Student: The target is the bacterial very short patch repair endonuclease: MAAVKSKDTTPEMFVRRLVHSLGFRYRLHVRTLPGTPDMVFPRLRKIINVNGCFWHRHCCGKGRSLPTTHRRYWKAKLTANKTRDIAARRKLRRLGWKVLVVWECQTAKQNLARLEKRLVDFLQPNDRNEL

The starting nanobody, numbered sequentially along its chain, is: EVQLVESGGGLVQAGGSLRLFCAASGFTIEFYPMAWLRQAPGKRREWVALIALFGSTRYADSVKDRFTISRDNAKNTVSLQMNSLKPEDTAIYFCARTNMQRISLWGQGTQVTVSS

Predicted starting complex, target first:
Amino acid sequence: MAAVKSKDTTPEMFVRRLVHSLGFRYRLHVRTLPGTPDMVFPRLRKIINVNGCFWHRHCCGKGRSLPTTHRRYWKAKLTANKTRDIAARRKLRRLGWKVLVVWECQTAKQNLARLEKRLVDFLQPNDRNEL
Amino acid sequence: EVQLVESGGGLVQAGGSLRLFCAASGFTIEFYPMAWLRQAPGKRREWVALIALFGSTRYADSVKDRFTISRDNAKNTVSLQMNSLKPEDTAIYFCARTNMQRISLWGQGTQVTVSS
């Protein structure tokens, strides 16, 4: 089995490959759900979204930055994306889904152990200590 | 041949420490979650500790804060440091290869006996 690597891949593709390597199966981009989530686990009733920090205004440095030109336009566009994200998550949770957001910065090499733990804890059913 | 071989078991007094080792051959542990399980006399086999692909760990409540799983990808080994041992930790300890859903390879086990 080849190693799961974040280098030369999008954050979403990396998380999809990691989740798959850990034995979890998902459906992609289910359009009947609010916000067309990145990964849907129907049996678990769980969703994982992988957000770019710039486009979705994460609180990290990249997410708070703006392009040097057309700053007013970009600020409005990116703020609207953030608002839409929040609304979609609220709708999903009202429909009974558990939602995890993984940010692009969280897929950096130095964060992989923490990311892995978050993914496993989220996807593994509680109290499954049996073979 | 693909196999796991455990070592480091033995007899130890309560309160003592022991370190188990698991050597893998025929495959590379780096690409698999790895686990320790144990089976006490008359009991079902139970999970003890697990280490995933990037080093995140999980532990059974009964061993949390006393046991530490680790892996050495360069030596292709997994180990279990067991501290503050109790008589109820007496069991055969098995190393296993898993994908978080099923075990795909078992070792033969190493006996750990904790005397009061």

Tutor: Every structure and every effect on binding discussed here comes from computation, not experiment.

Student: Should I expect F31E with Q101G in the binder to boost binding?

Tutor: No, expect a decline. In the starting design, F31 in CDR1 rests against target A3, and Q101 in CDR3 against target G23. The candidate cannot be placed reliably, so its contacts are unknown, and neither replacement can be blamed alone.

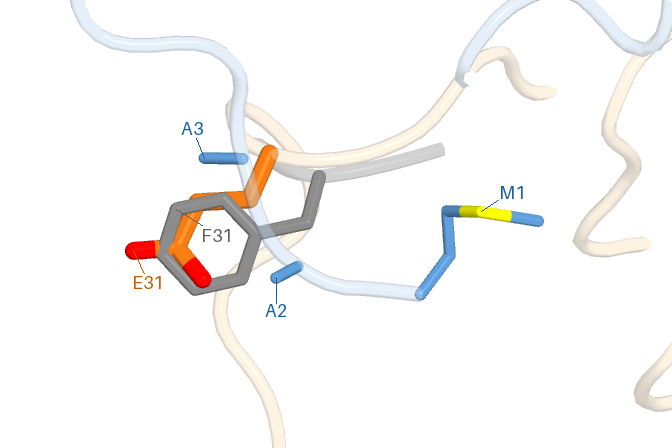
F31E beside target M1, A2 and A3, with the old side chain gray, the new one orange and target residues blue. The close-ups each come from a single predicted structure, whose polar contacts are dashed; some don't hold up in repeat predictions, and the text doesn't count them.

Student: Would you expect N99I to help this binder engage the target?

Tutor: No, it should hinder engagement severely. N99 only grazes target L22 and G23, and no dependable arrangement emerges with isoleucine. Such light contacts don't explain so large a loss; perhaps asparagine supports the shape of CDR3.

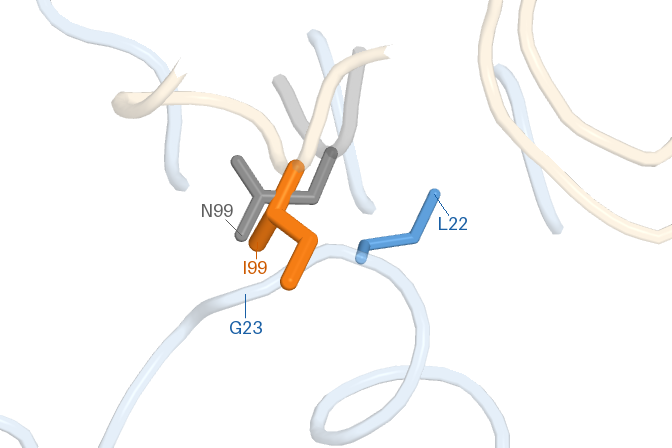
N99I near target L22 and G23.

Student: Does F54L improve binding to the target?

Tutor: Yes, it is predicted to, and this candidate becomes the incumbent, the design that later replacements build on. In CDR2, L54 keeps phenylalanine's contacts with target L18, L112 and E116 while giving up V4 and F14. Elsewhere, binder R58 gains a salt bridge to target D121, and binder L53 and M100 reach target S21 and F24 respectively, though F31 and Q101 lose their contacts. A smaller hydrophobic side chain may let the surrounding interface settle better.

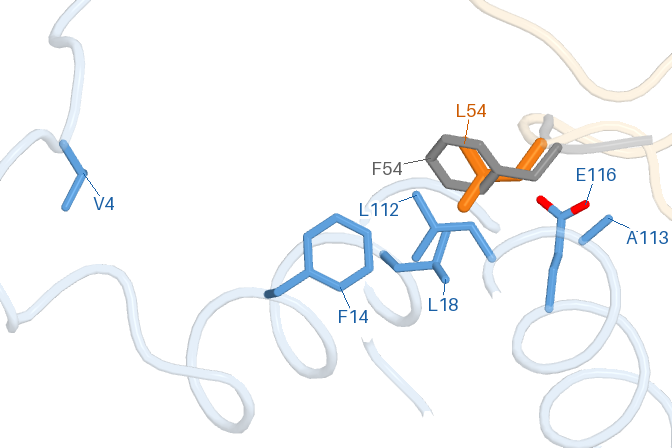
F54L among target V4, F14, L18, L112 and E116.

Student: Describe how the candidate with A52L and I103V binds compared with the incumbent.

Tutor: It is predicted to bind more tightly, so both replacements stay. A52 touches only target E116, whereas leucine also reaches the nonpolar L22 and V120. V103 loses isoleucine's contact with target L131, but binder N99 now meets target L22, and Q101 engages target G23 and Q124. Filling hydrophobic space at 52 is a plausible cause, although the pair is not separated.

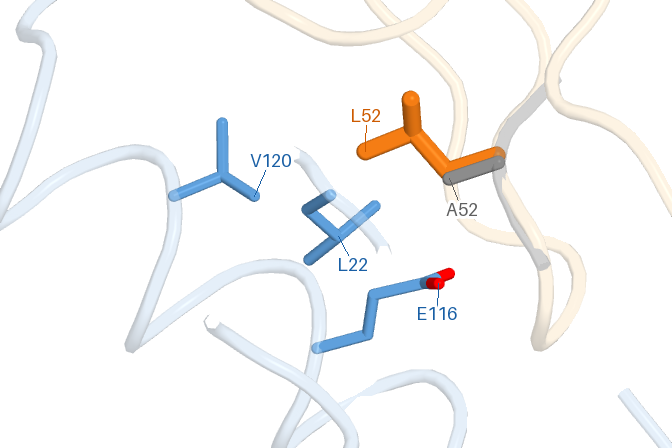
A52L with target L22, E116 and V120.

Student: Is G55P with M100F a neutral change as far as binding goes?

Tutor: No, it is predicted to be highly detrimental. The backbone of G55 hydrogen-bonds to target E116, and M100 nestles among target L22, F24, V120 and Q124. The candidate has no trustworthy bound structure. Proline lacks a backbone NH, and a rigid ring may not fit where methionine does, so either could be responsible.

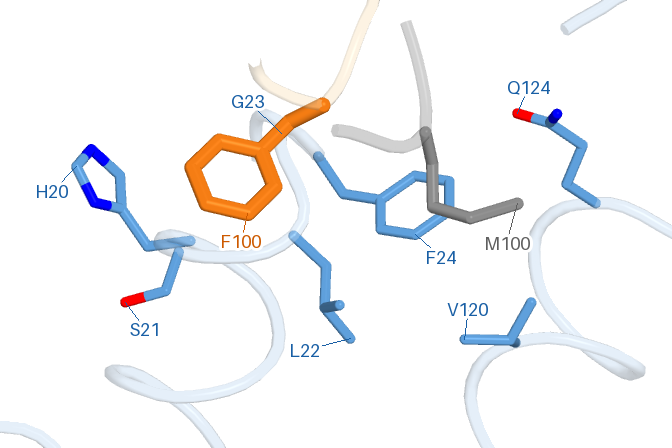
M100F laid onto the earlier design's pose, near target L22, F24, V120 and Q124.

Student: Should I expect S56W with Y59H to boost binding?

Tutor: No, a decline is likely. Tryptophan spreads onto target A113 and V120 but gives up serine's side-chain hydrogen bond to E116. Position 59 loses its backbone hydrogen bond to target N126, and binder R58 loses its links to target D121 and Q124. The added bulk apparently cannot make up for these polar contacts.

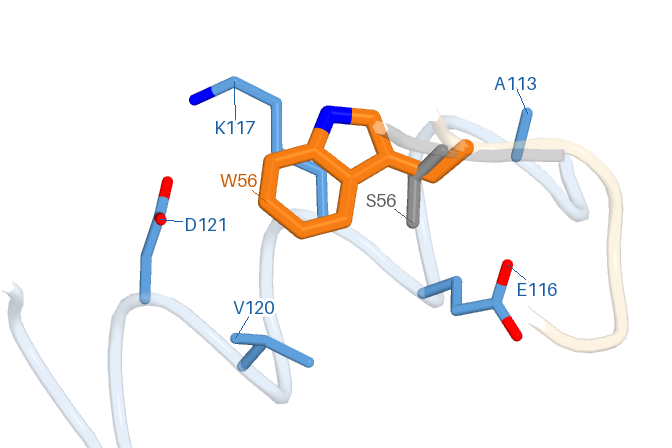
S56W against target A113, E116, K117 and V120.

Student: Would you expect R58Q to help the binder engage?

Tutor: No, it should hinder engagement. Arginine forms the salt bridge with target D121, hydrogen-bonds to the backbone of Q124 and lies against N126. Glutamine, shorter and uncharged, merely brushes target V120, which suggests that reach and positive charge matter here.

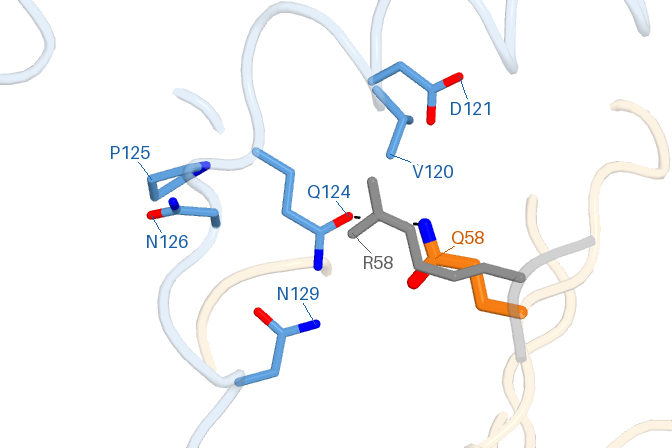
R58Q near target V120, D121, Q124 and N126.

Student: Does L50M with G55H improve binding?

Tutor: No, the prediction is roughly neutral, and the incumbent stays. L50 has only a glancing contact with target L131, and methionine finds no lasting partner. H55 keeps the hydrogen bond to target E116, which uses the binder's backbone and so need not depend on glycine.

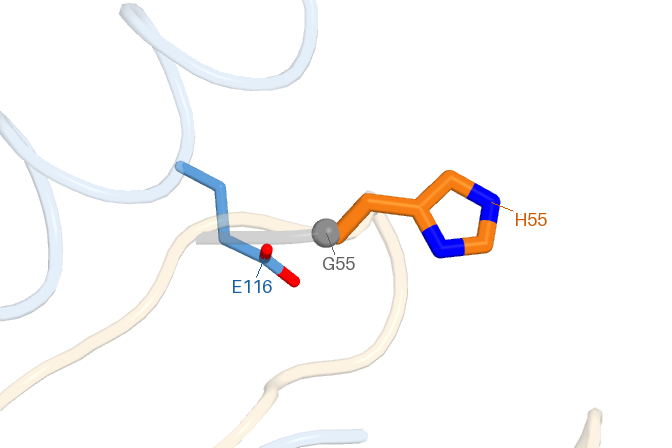
G55H beside target E116.

Student: Describe how the L53R candidate binds compared with the incumbent.

Tutor: It is expected to bind more weakly. Leucine lies against target S21 and L22. Arginine trades that packing for a hydrogen bond to S21, and neighbouring binder L52 also loses target L22. The new polar bond seems a poor exchange for nonpolar coverage of this helix.

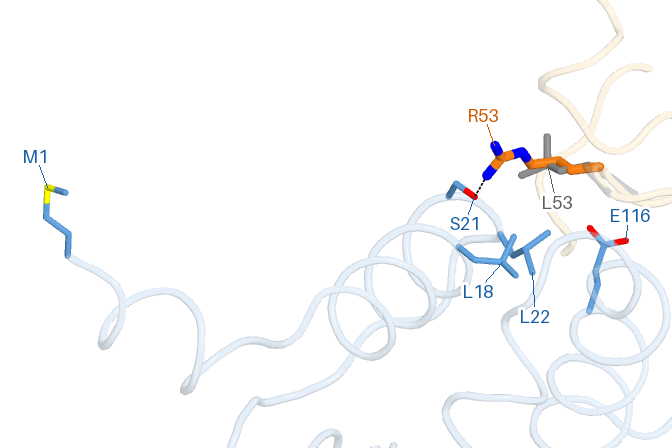
L53R near target L18, S21, L22 and E116.

Student: Is L54R with M100V neutral for binding?

Tutor: No, it should be very damaging. In the incumbent, L54 sits against target F14, L18 and L112, and M100 reaches between target L22, F24 and V120. The candidate's placement is uncertain. A charge in the first hydrophobic patch or a short, branched residue in the second could each account for the loss.

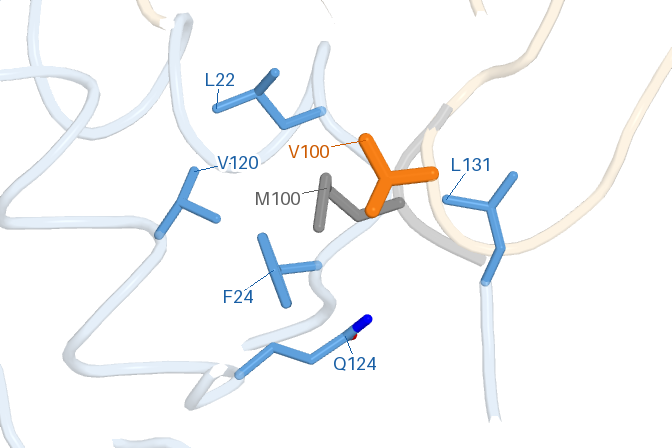
M100V laid onto the earlier design's pose, near target L22, F24, V120 and Q124.

Student: Should I expect L53V to boost binding?

Tutor: No, expect a steep decline. Valine keeps the backbone hydrogen bond to target E116 but loses leucine's contacts with S21 and L22. Binder L52 and N99 also come away from target L22 and G23 respectively. Being hydrophobic appears insufficient here without leucine's length and shape.

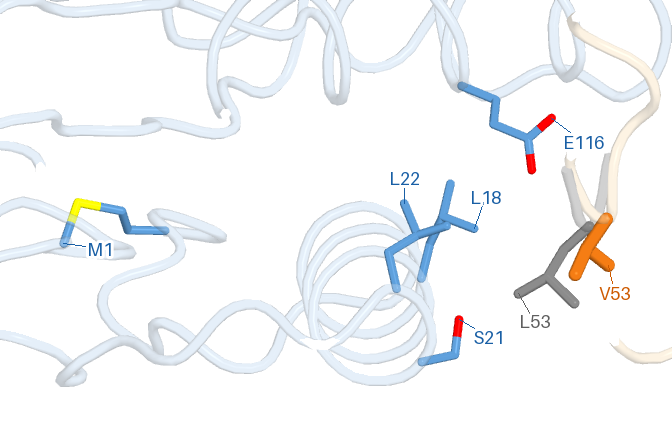
L53V near target L18, S21, L22 and E116.

Student: Would you expect Y59Q to help engagement?

Tutor: No, predicted engagement seems unaffected, so the replacement is not kept. Tyrosine's backbone hydrogen bond to target N126 gives way to a faint touch on the same residue, suggesting that this bond contributes little.

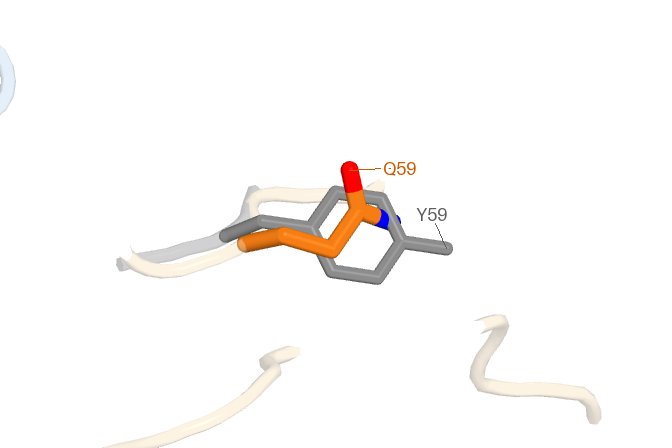
Y59Q, with no target residue close enough to be drawn.

Student: Does F31D with L54M improve binding?

Tutor: Yes, modelled binding improves, and this becomes the incumbent. M54 retains target L18, L112 and E116 and exchanges F14 for M1, which binder L53 now touches too. D31 only skims target M1, where phenylalanine made fuller contact. Flexible methionine may suit this patch, but the credit belongs to the pair.

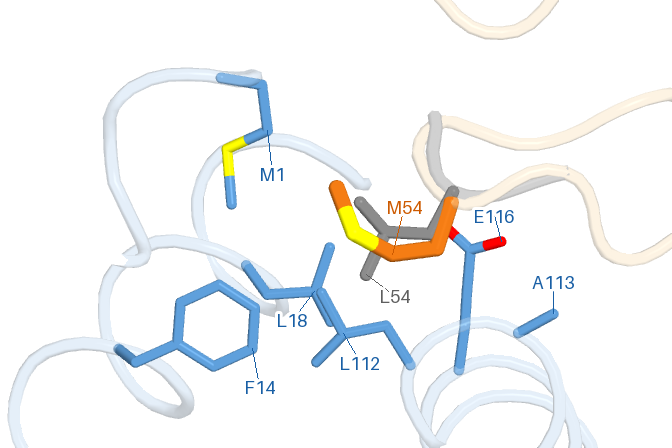
L54M among target M1, F14, L18, L112 and E116.

Student: Describe how the candidate with L50R and T98E binds compared with the incumbent.

Tutor: It should bind about as well, and the incumbent stands. Both old residues lightly touch target L131. R50 forms a salt bridge with target D127, E98 has no stable partner, and binder R45 and W47 gain backbone hydrogen bonds to the target's tail. However, binder R58 loses target Q124 and N126, and M100 loses target V120, so gains and losses may cancel.

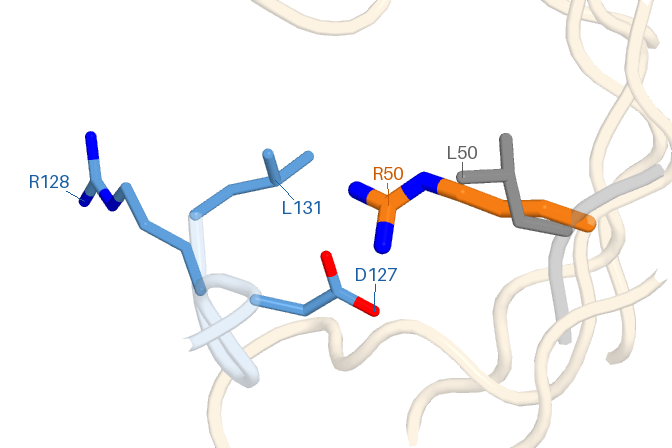
L50R with target D127, R128 and L131.

Student: Is Y59K with Q101N a neutral change?

Tutor: Yes, it is predicted to be neutral, and neither is carried forward. Position 59 now makes no persistent target contact as either residue. N101 hydrogen-bonds to the backbone of target G23, which glutamine simply leans on, apparently an even trade.

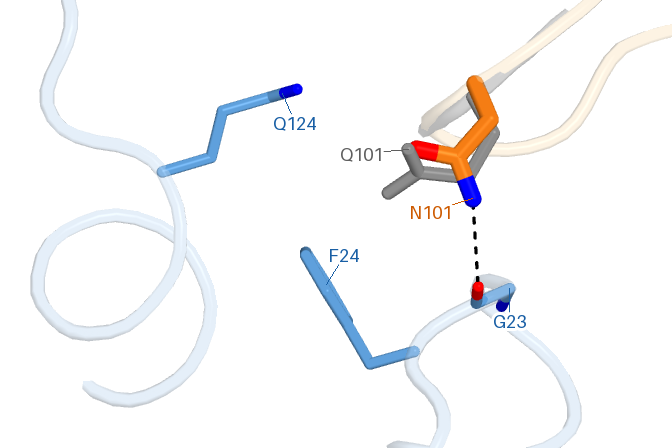
Q101N near target G23, F24 and Q124.

Student: Should I expect S56G with Y59F to boost binding?

Tutor: No, expect a decline. Glycine keeps the backbone hydrogen bond to target E116 but loses serine's side-chain bond to it, along with packing against E116 and K117. Binder L52 also loses target L22. Position 59 stays out of steady contact, making serine's removal the likelier cause.

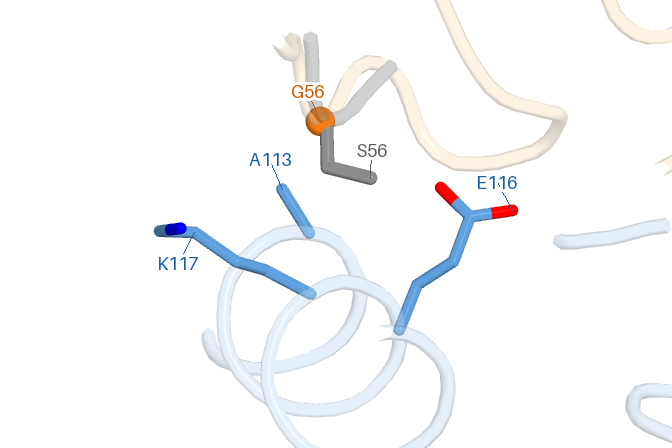
S56G beside target A113, E116 and K117.

Student: Would you expect L52I with L53K to help the binder engage?

Tutor: No, it should hinder engagement greatly. Together the two leucines cover target M1, L18, S21, L22, E116 and V120, and the candidate finds no convincing placement. Lysine brings charge to a largely nonpolar surface, echoing L53R, while isoleucine's different branching may add to the harm.

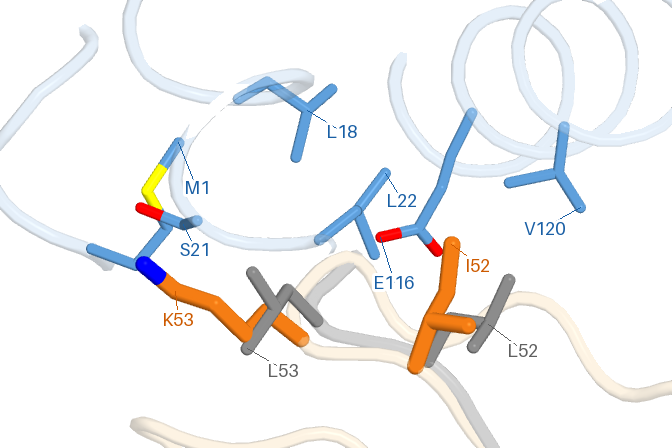
L52I and L53K laid onto the earlier design's pose, near target L18, S21, L22, E116 and V120.

Student: Does G55S with R58N improve binding?

Tutor: No, it makes predicted binding worse. S55 loses the backbone hydrogen bond to target E116. N58 touches target R128 but gives up arginine's contacts with D121, Q124 and N126. That agrees with R58Q, though either replacement may contribute.

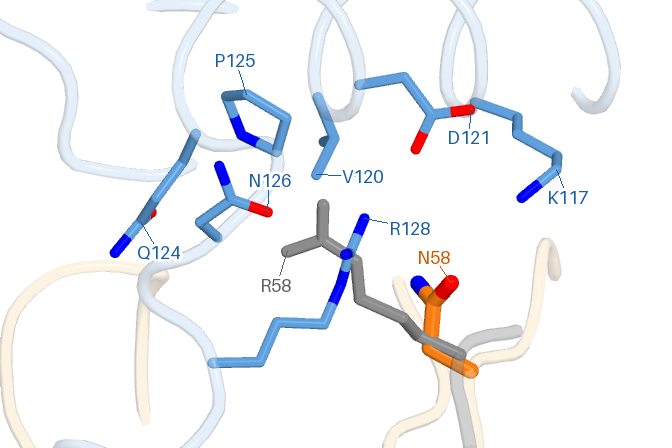
R58N near target D121, Q124, N126 and R128.

Student: Which design comes out best overall?

Tutor: The incumbent carrying F31D, A52L, F54M and I103V, with position 54 reached by way of leucine. It is predicted to bind far better than the start, and its interface is modelled with confidence: EVQLVESGGGLVQAGGSLRLFCAASGFTIEDYPMAWLRQAPGKRREWVALILLMGSTRYADSVKDRFTISRDNAKNTVSLQMNSLKPEDTAIYFCARTNMQRVSLWGQGTQVTVSS

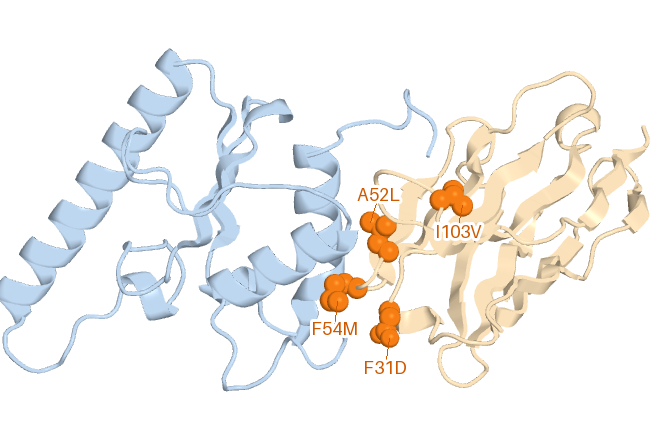
The whole final complex, with the target pale blue, the binder pale orange and side chains that differ from the start as orange spheres.

Student: So what does this target want from a binder?

Tutor: The predictions favor a CDR2 that lays hydrophobic side chains across the target's helices at L18, L22, L112 and V120. That means leucine at binder 52 and 53, and methionine or leucine over phenylalanine at 54. They also favor polar anchors: the binder backbone from 53 to 56 and the S56 hydroxyl bonding to target E116, and R58 pairing with target D121.

In CDR3, they favor keeping N99 and probably M100 against the target's L22 to F24 stretch, although M100 is only ever replaced alongside another residue. Binder positions 50, 59 and 98 look tolerant. The predictions argue against shortening 53, making it positively charged or removing arginine from 58. Less certainly, since the evidence comes from pairs, they disfavor arginine at 54, proline at 55, glycine or tryptophan at 56, and phenylalanine or valine at 100.